Mutations in a minibinder against Protein takeout

The target is Protein takeout from Obtectomera, possibly a single domain of it.

Target sequence: MPSSILFSVNLVVKHELIGEPVERDGHTYMRMRDYRVKFVPKRVLLHFSNLFNGDKRLGDQMNLFLNENSDLVFNELKESYEKSLSSVFQDVTNKIFNSVPMNKIFPEDE

Starting binder, the first reference: HLYRINFEVEVKSPPKEYGPEDGDFKEHIQKILKAAGKFKELVEKGKKEGKSEEEAIKEALEEIRDELVEALKEFIEQWLKSN

This is the structural model for those sequences.
Amino acid sequence: MPSSILFSVNLVVKHELIGEPVERDGHTYMRMRDYRVKFVPKRVLLHFSNLFNGDKRLGDQMNLFLNENSDLVFNELKESYEKSLSSVFQDVTNKIFNSVPMNKIFPEDE
Amino acid sequence: HLYRINFEVEVKSPPKEYGPEDGDFKEHIQKILKAAGKFKELVEKGKKEGKSEEEAIKEALEEIRDELVEALKEFIEQWLKSN
Repeated sequence: MPSSILFSVNLVVKHELIGEPVERDGHTYMRMRDYRVKFVPKRVLLHFSNLFNGDKRLGDQMNLFLNENSDLVFNELKESYEKSLSSVFQDVTNKIFNSVPMNKIFPEDE
Repeated sequence: HLYRINFEVEVKSPPKEYGPEDGDFKEHIQKILKAAGKFKELVEKGKKEGKSEEEAIKEALEEIRDELVEALKEFIEQWLKSN
């Protein structure tokens, strides 16, 4: 049997936060209206070694097919994870932003 | 007035080798290998029926596509859960 699969993913995770200022107790807080997460895969690498007892032509064809479909499958699956992470990060950041004034989270640069 | 904040984080997963004895990935790898074995059998069958190798390969890929993609999906889902 082939002994192993080599797999690797490099990606950029984009974050977009939409918040509104809320005045409370003499301080400005930010209420998180939306937290959007998007995965941008830069490389999805998959390679099976020793396919088909060394039939290089069939092995190369299968690895090509697998790599073409690995990218497609990853892109299909990522949307569910993007949605879940967006919800989790929105909840977490809201708890922080409701408790800490905006100027302590985003200090002004000098 | 609404504040819009954008930033990006780069995530690099170094290449990692997964074997058939890797417990969390074992079943998923075995399913991928099973579908790949069907591919070879179908190619050989098509060539015995008089088809060119290119025709046999194309038809074999089409026949196993759904099974292979589903097994690949399961492997990638496990990877996402583990990473």

All structures and effects described here come from a structure prediction model rather than measurement, and real binding may differ.

1. What does V11K/P14L do in the binder's first strand and the following loop? Prediction: The mutant scores above the reference and replaces it. K11 keeps valine's backbone hydrogen bond with target L11, and L14, like the proline, only grazes target F7 and S8. Nearby, binder S13 trades packing against target V9 for a hydrogen bond to its backbone. These small shifts do not clearly explain the gain.

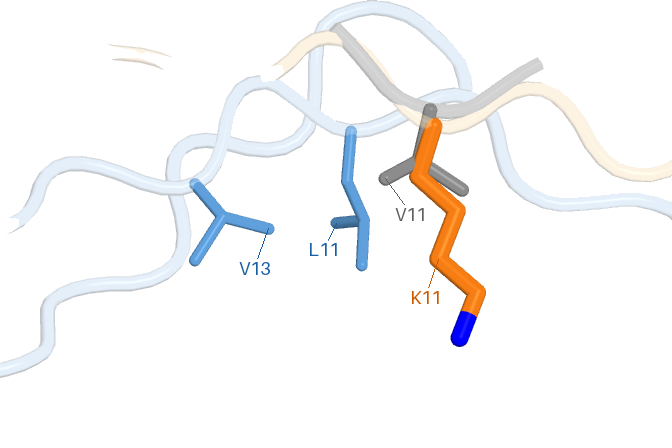
V11K beside target L11 and V13, with the old side chain gray, the new one orange and target residues blue. Throughout, dashed lines are the polar contacts of just the one model drawn; only those that persist from model to model count as bonds in the text.

2. How does V9W/E77M fare, changing the first strand and second helix? Prediction: Affinity is expected to stay about the same, and the reference stands. W9 keeps the backbone bond to target V13 and lays its ring against V13 and H15. M77 still touches target L77 and adds a backbone hydrogen bond to Y81. Extra contacts bring no net benefit here.

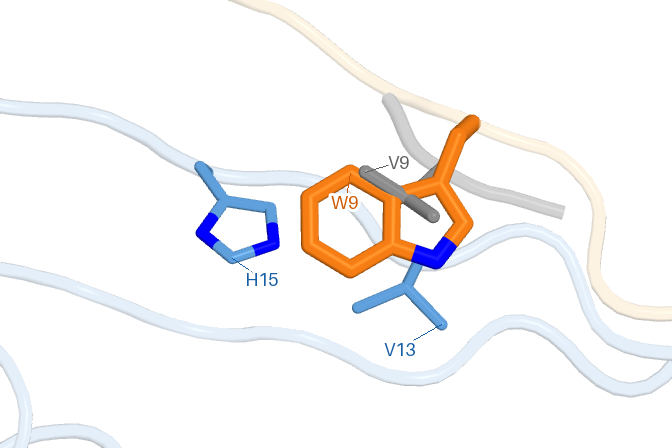
V9W with target V13 and H15.

3. What follows from R4H/V9T/L80M? Prediction: Predicted affinity rises, and all three mutations are carried forward. In the first strand, H4 gives up arginine's salt bridge with target E16, escapes the like charge of R36 and rests against I18. T9 is branched like valine, which suits a strand, but adds a hydrogen bond and packing with target H15. In the second helix, M80 meets target F74, L77 and Y81, as leucine does. No single mutation can be credited.

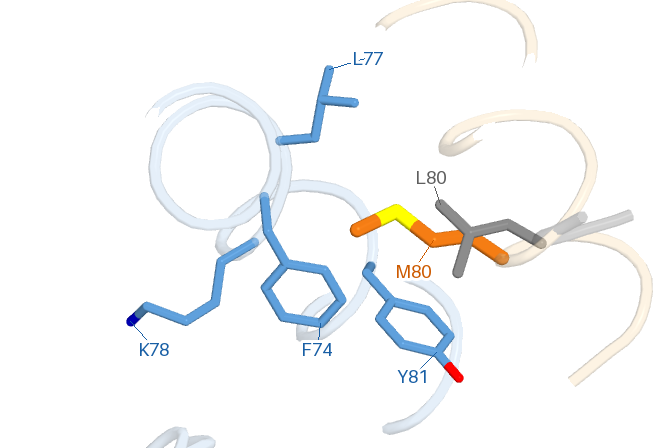
L80M among target F74, L77, K78 and Y81.

4. What happens with I32F/F39Y in the first helix? Prediction: This mutant is predicted to bind more tightly and becomes the reference. Where isoleucine reaches only target F48, F32 also reaches I5 and L66. Y39 keeps the ring's contacts with target F52, L58 and M62 and adds a hydrogen bond to the L58 backbone. Fuller hydrophobic packing, the new polar anchor or both may be responsible.

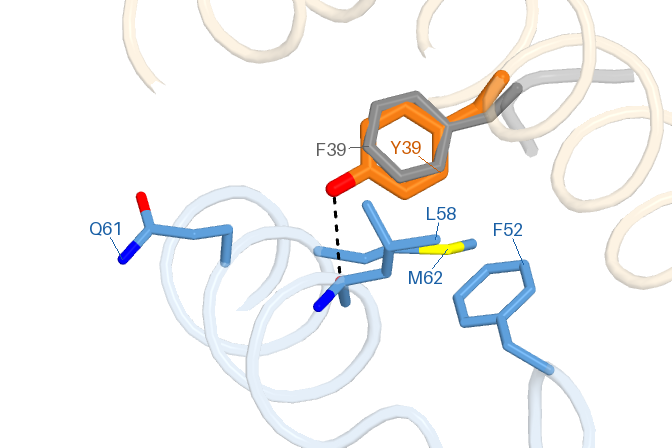
F39Y with target F52, L58, Q61 and M62.

5. How does the first strand respond to H4K/F7D? Prediction: Predicted affinity falls steeply. K4 exchanges contact with target I18 for a salt bridge with E16. D7 keeps the backbone bond to target H15 but loses the ring's packing against H15 and L17. Placing a short, charged side chain beside a leucine probably costs more than the salt bridge returns.

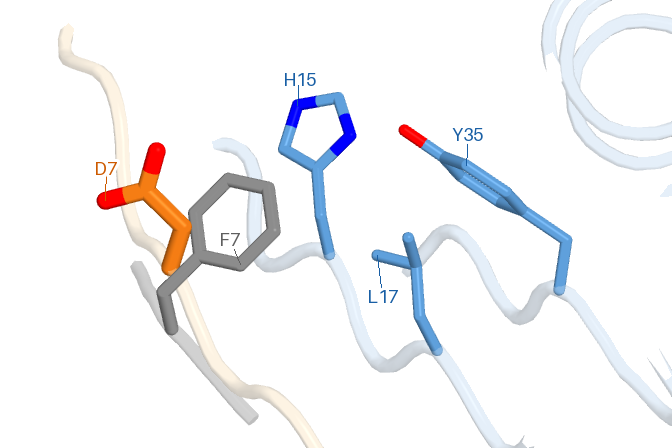
F7D with target H15, L17 and Y35.

6. What is the effect of S13R/L68V, in the loop and second helix? Prediction: The mutant scores below the reference. R13 still pairs with target V9 through the backbone but lacks serine's additional hydrogen bond. V68 still touches target F65, though valine is shorter than leucine and less suited to a helix. The salt bridge from binder E10 to target K42 also disappears. Either mutation could be the cause.

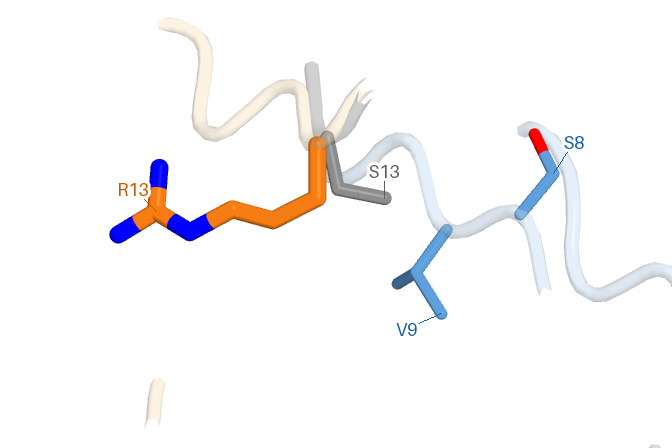
S13R beside target S8 and V9.

7. What comes of N6R/F25Y/K34E? Prediction: The mutant scores level with the reference, which is retained. In the first strand, R6 adds a salt bridge to target E16, a residue that asparagine already touches. Binder positions 25 and 34, in the first helix, have no lasting contact with the target before or after. The new charge pair may gain little because water competes for both partners.

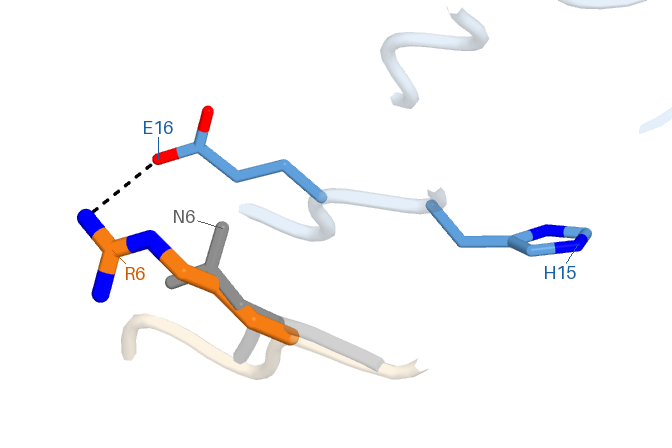
N6R with target H15 and E16.

8. Where does F7N/T9V leave the binder? Prediction: It is predicted to bind far more weakly. Both strand positions keep their backbone bonds, but N7 loses the packing against target H15 and L17, while V9 loses threonine's hydrogen bond and packing with H15. Backbone pairing alone appears insufficient on this stretch of the target.

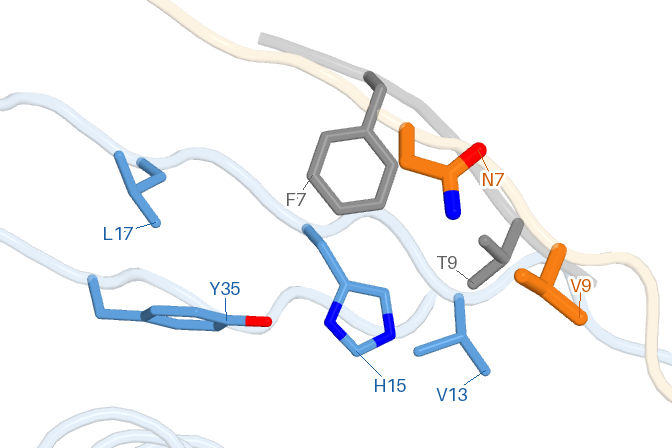
F7N/T9V with target V13, H15, L17 and Y35.

9. What does E53D/L61T do in the second helix? Prediction: Predicted affinity decreases. D53 preserves the salt bridge with target R57, and T61 remains against target F65. In the neighboring helix, however, binder A36 loses touch with target M62, and binder Y39 loses its hydrogen bond to target L58. The smaller side chains may alter how the helices sit against the target.

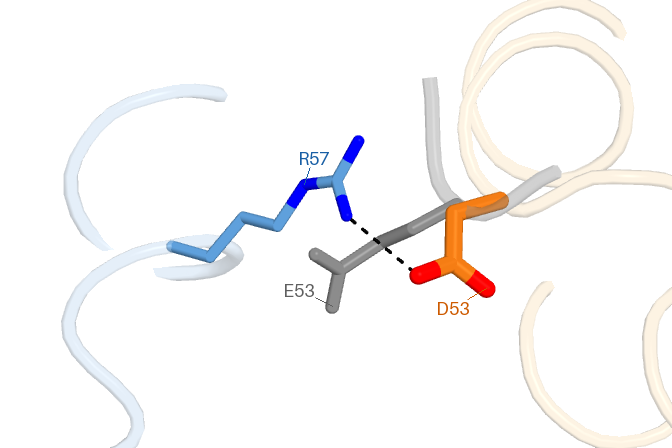
E53D beside target R57.

10. How does F7H/I76Y compare with the reference? Prediction: It scores below it. In the second helix, Y76 keeps isoleucine's contacts with target F7, V73 and L77, reaches V44 and F74, and hydrogen bonds with S70. On the strand, H7 stays against target H15 but loses L17. That lost hydrophobic contact may outweigh the additions, or the bulky tyrosine may carry a cost of its own.

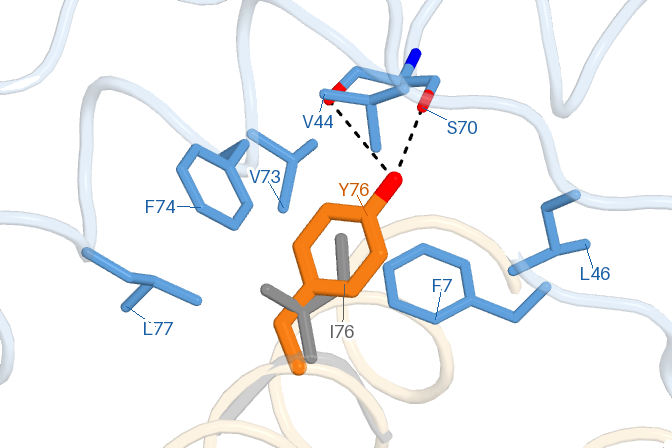
I76Y among target F7, V44, L46, S70, V73, F74 and L77.

11. What about F32W/L68G, with a mutation in each helix? Prediction: The pair is predicted to weaken binding greatly. W32 holds target F48 and L66 but loses I5. G68 has no side chain to replace leucine against target F65, and binder V69 loses that partner too. Glycine also tends to destabilize helices, making it a plausible cause, although the tryptophan may contribute.

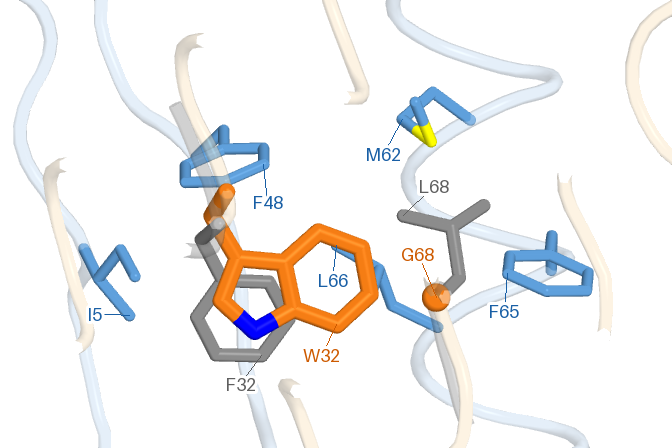
F32W/L68G with target I5, F48, M62, F65 and L66.

12. What results from Y18F/Y39R/L72M? Prediction: Predicted affinity decreases sharply. In the second strand, F18 keeps its backbone bond to target I5 but loses contact with target F7. R39 retains only target M62, giving up F52, L58 and the hydrogen bond. In the second helix, M72 adds target L66 and S70 to N69 and V73. A charged arginine probably suits the hydrophobic patch poorly, though its effect is not isolated.

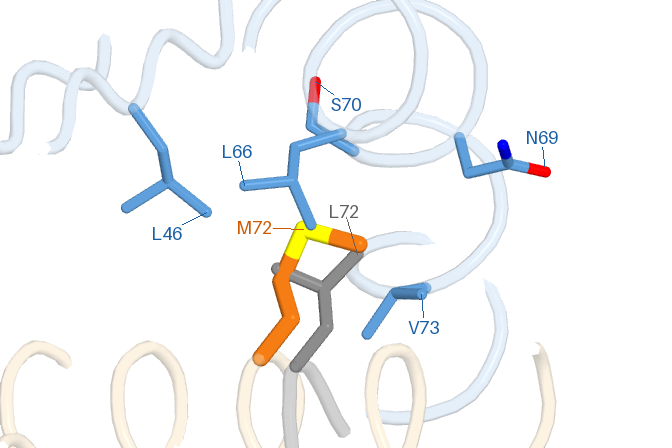
L72M with target L46, L66, N69, S70 and V73.

13. How does T9V/K16R/Y39F fare? Prediction: The mutant is predicted to bind more weakly. R16, in the second strand, keeps lysine's backbone bond with target F7. The other mutations restore starting residues that lack a hydroxyl: V9 loses its hold on target H15, and F39 keeps its hydrophobic partners but loses the bond to the target L58 backbone. This suggests that at least one of those hydroxyls is useful.

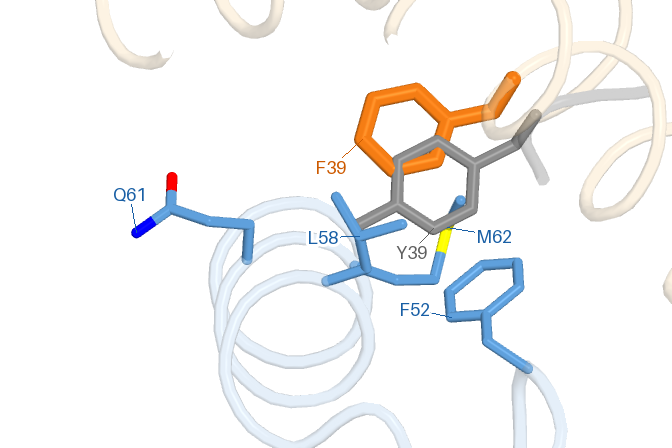
Y39F with target F52, L58, Q61 and M62.

14. What happens when the helices carry L33Y/M80H? Prediction: The mutant scores far below the reference. Y33 leaves target F48 for S3 and L51, hydrogen bonding to the S3 backbone. H80 keeps target F74 and Y81 but loses L77 and K78, both within methionine's reach in the reference. Each site plausibly prefers a flexible, nonpolar side chain to a more polar ring.

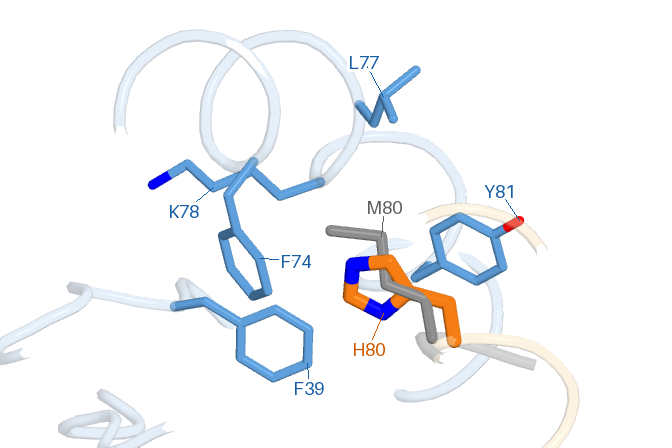
M80H among target F39, F74, L77, K78 and Y81.

15. What does R65E/M80K do in the second helix? Prediction: Predicted affinity falls. E65 lies against target F65 just as arginine does. K80 stays against target Y81 and hydrogen bonds to S80 and the L77 backbone, but gives up packing with F74, L77 and K78. Polar bonds seem a poor substitute for methionine's nonpolar fit, although the charge reversal at binder position 65 may also matter.

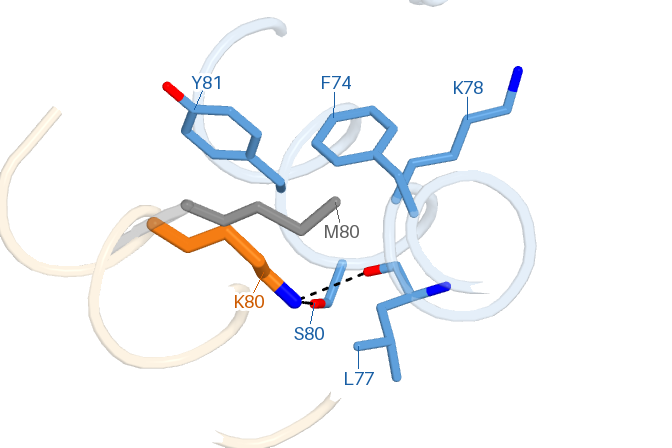
M80K with target F74, L77, K78, S80 and Y81.

16. What is the effect of I5Y/N6T/S13V, along the first strand and loop? Prediction: Predicted affinity is essentially unchanged, so the reference stays. Y5 keeps the backbone bond to target L17 and contact with F106, but loses M30. T6 touches target E16 as asparagine does. V13 lacks serine's extra hydrogen bond to target V9, which suggests that this bond is dispensable and may not explain the result for S13R/L68V.

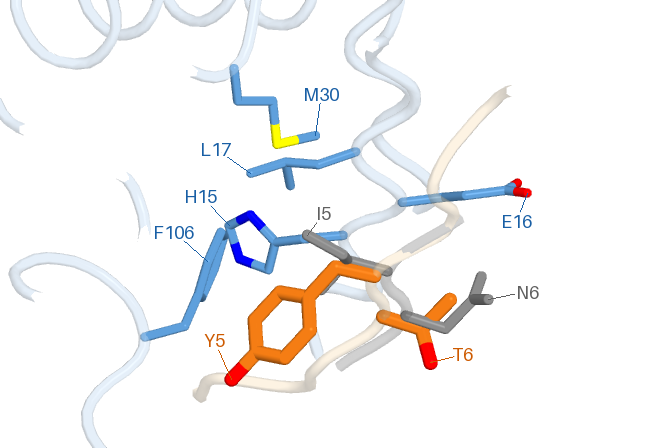
I5Y/N6T with target H15, E16, L17, M30 and F106.

17. What follows from F7Y/L68R? Prediction: These mutations are predicted to weaken binding severely. Y7 keeps phenylalanine's contacts with target H15 and L17 and adds hydrogen bonds to H15 and Y35, while R68 still meets target F65. The contacts do not explain the loss. Burying arginine's charge or tyrosine's hydroxyl is a possible cost.

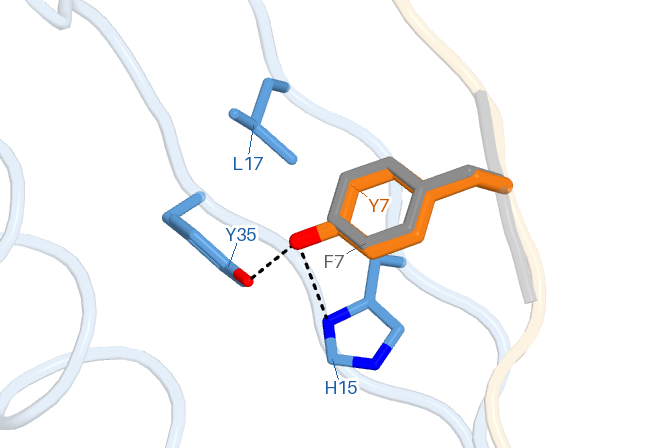
F7Y with target H15, L17 and Y35.

18. How does the second helix respond to K73L/W79I? Prediction: The mutant is predicted to bind much more weakly. L73 keeps target V73 and gains L77 but forfeits the salt bridge with E76. I79 touches only target F7, whereas tryptophan also spans V9 and Y81. Losing the charge pair, the broad ring or both could account for the drop.

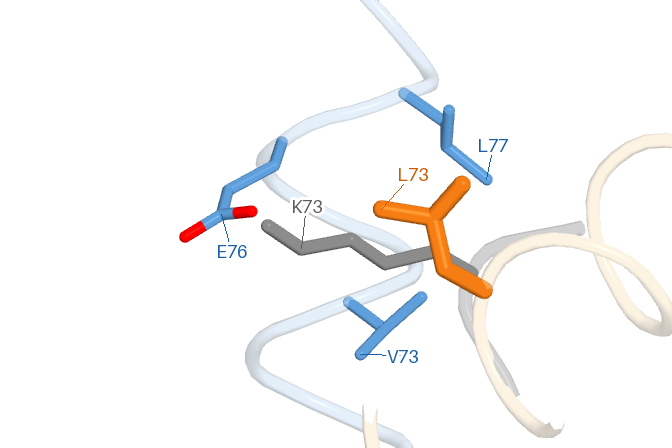
K73L with target V73, E76 and L77.

The best design overall is mutant 4, which carries R4H/V9T/V11K/P14L/I32F/F39Y/L80M. It scores far above the starting binder, and its interface is predicted with confidence.

Final sequence: HLYHINFETEKKSLPKEYGPEDGDFKEHIQKFLKAAGKYKELVEKGKKEGKSEEEAIKEALEEIRDELVEALKEFIEQWMKSN

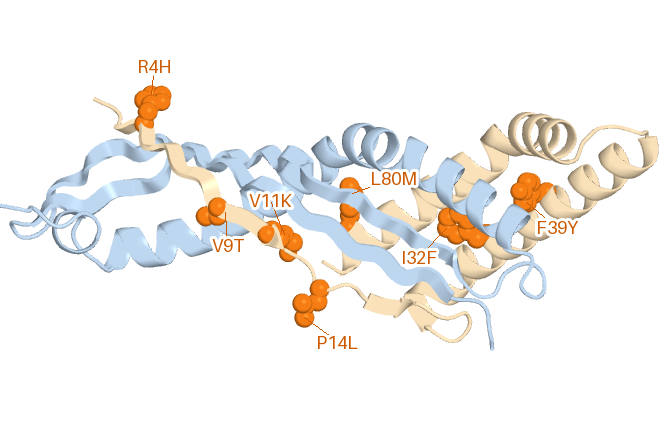
The whole final complex, with the target pale blue, the binder pale orange and side chains that differ from the start as orange spheres.

What does this target want from a binder? The predictions favor strands that pair with the target's backbone from I5 to G19, together with helices that cover its hydrophobic side chains. Because the mutations come in groups, preferences at single positions are inferences. On the binder's first strand, the favored residues are phenylalanine at 7, against target H15 and L17, and threonine at 9, hydrogen bonded to H15.

In the first helix, the predictions favor F32 and L33 against target F48, and Y39, whose ring meets target F52, L58 and M62 while its hydroxyl bonds to the backbone. In the second, they favor L61 and L68 against target F65, K73 paired with target E76, and nonpolar I76, W79 and M80 across target F7, F74, L77 and Y81.

Binder positions 5, 6, 25, 34 and 77 appear to tolerate the substitutions tried. The predictions disfavor mutants that put charged or more polar residues at 7 or 80, arginine at 39, a smaller or charged residue at 68, or a smaller one at 79. Added salt bridges and hydrogen bonds do not rescue predicted affinity in mutants that give up these hydrophobic contacts.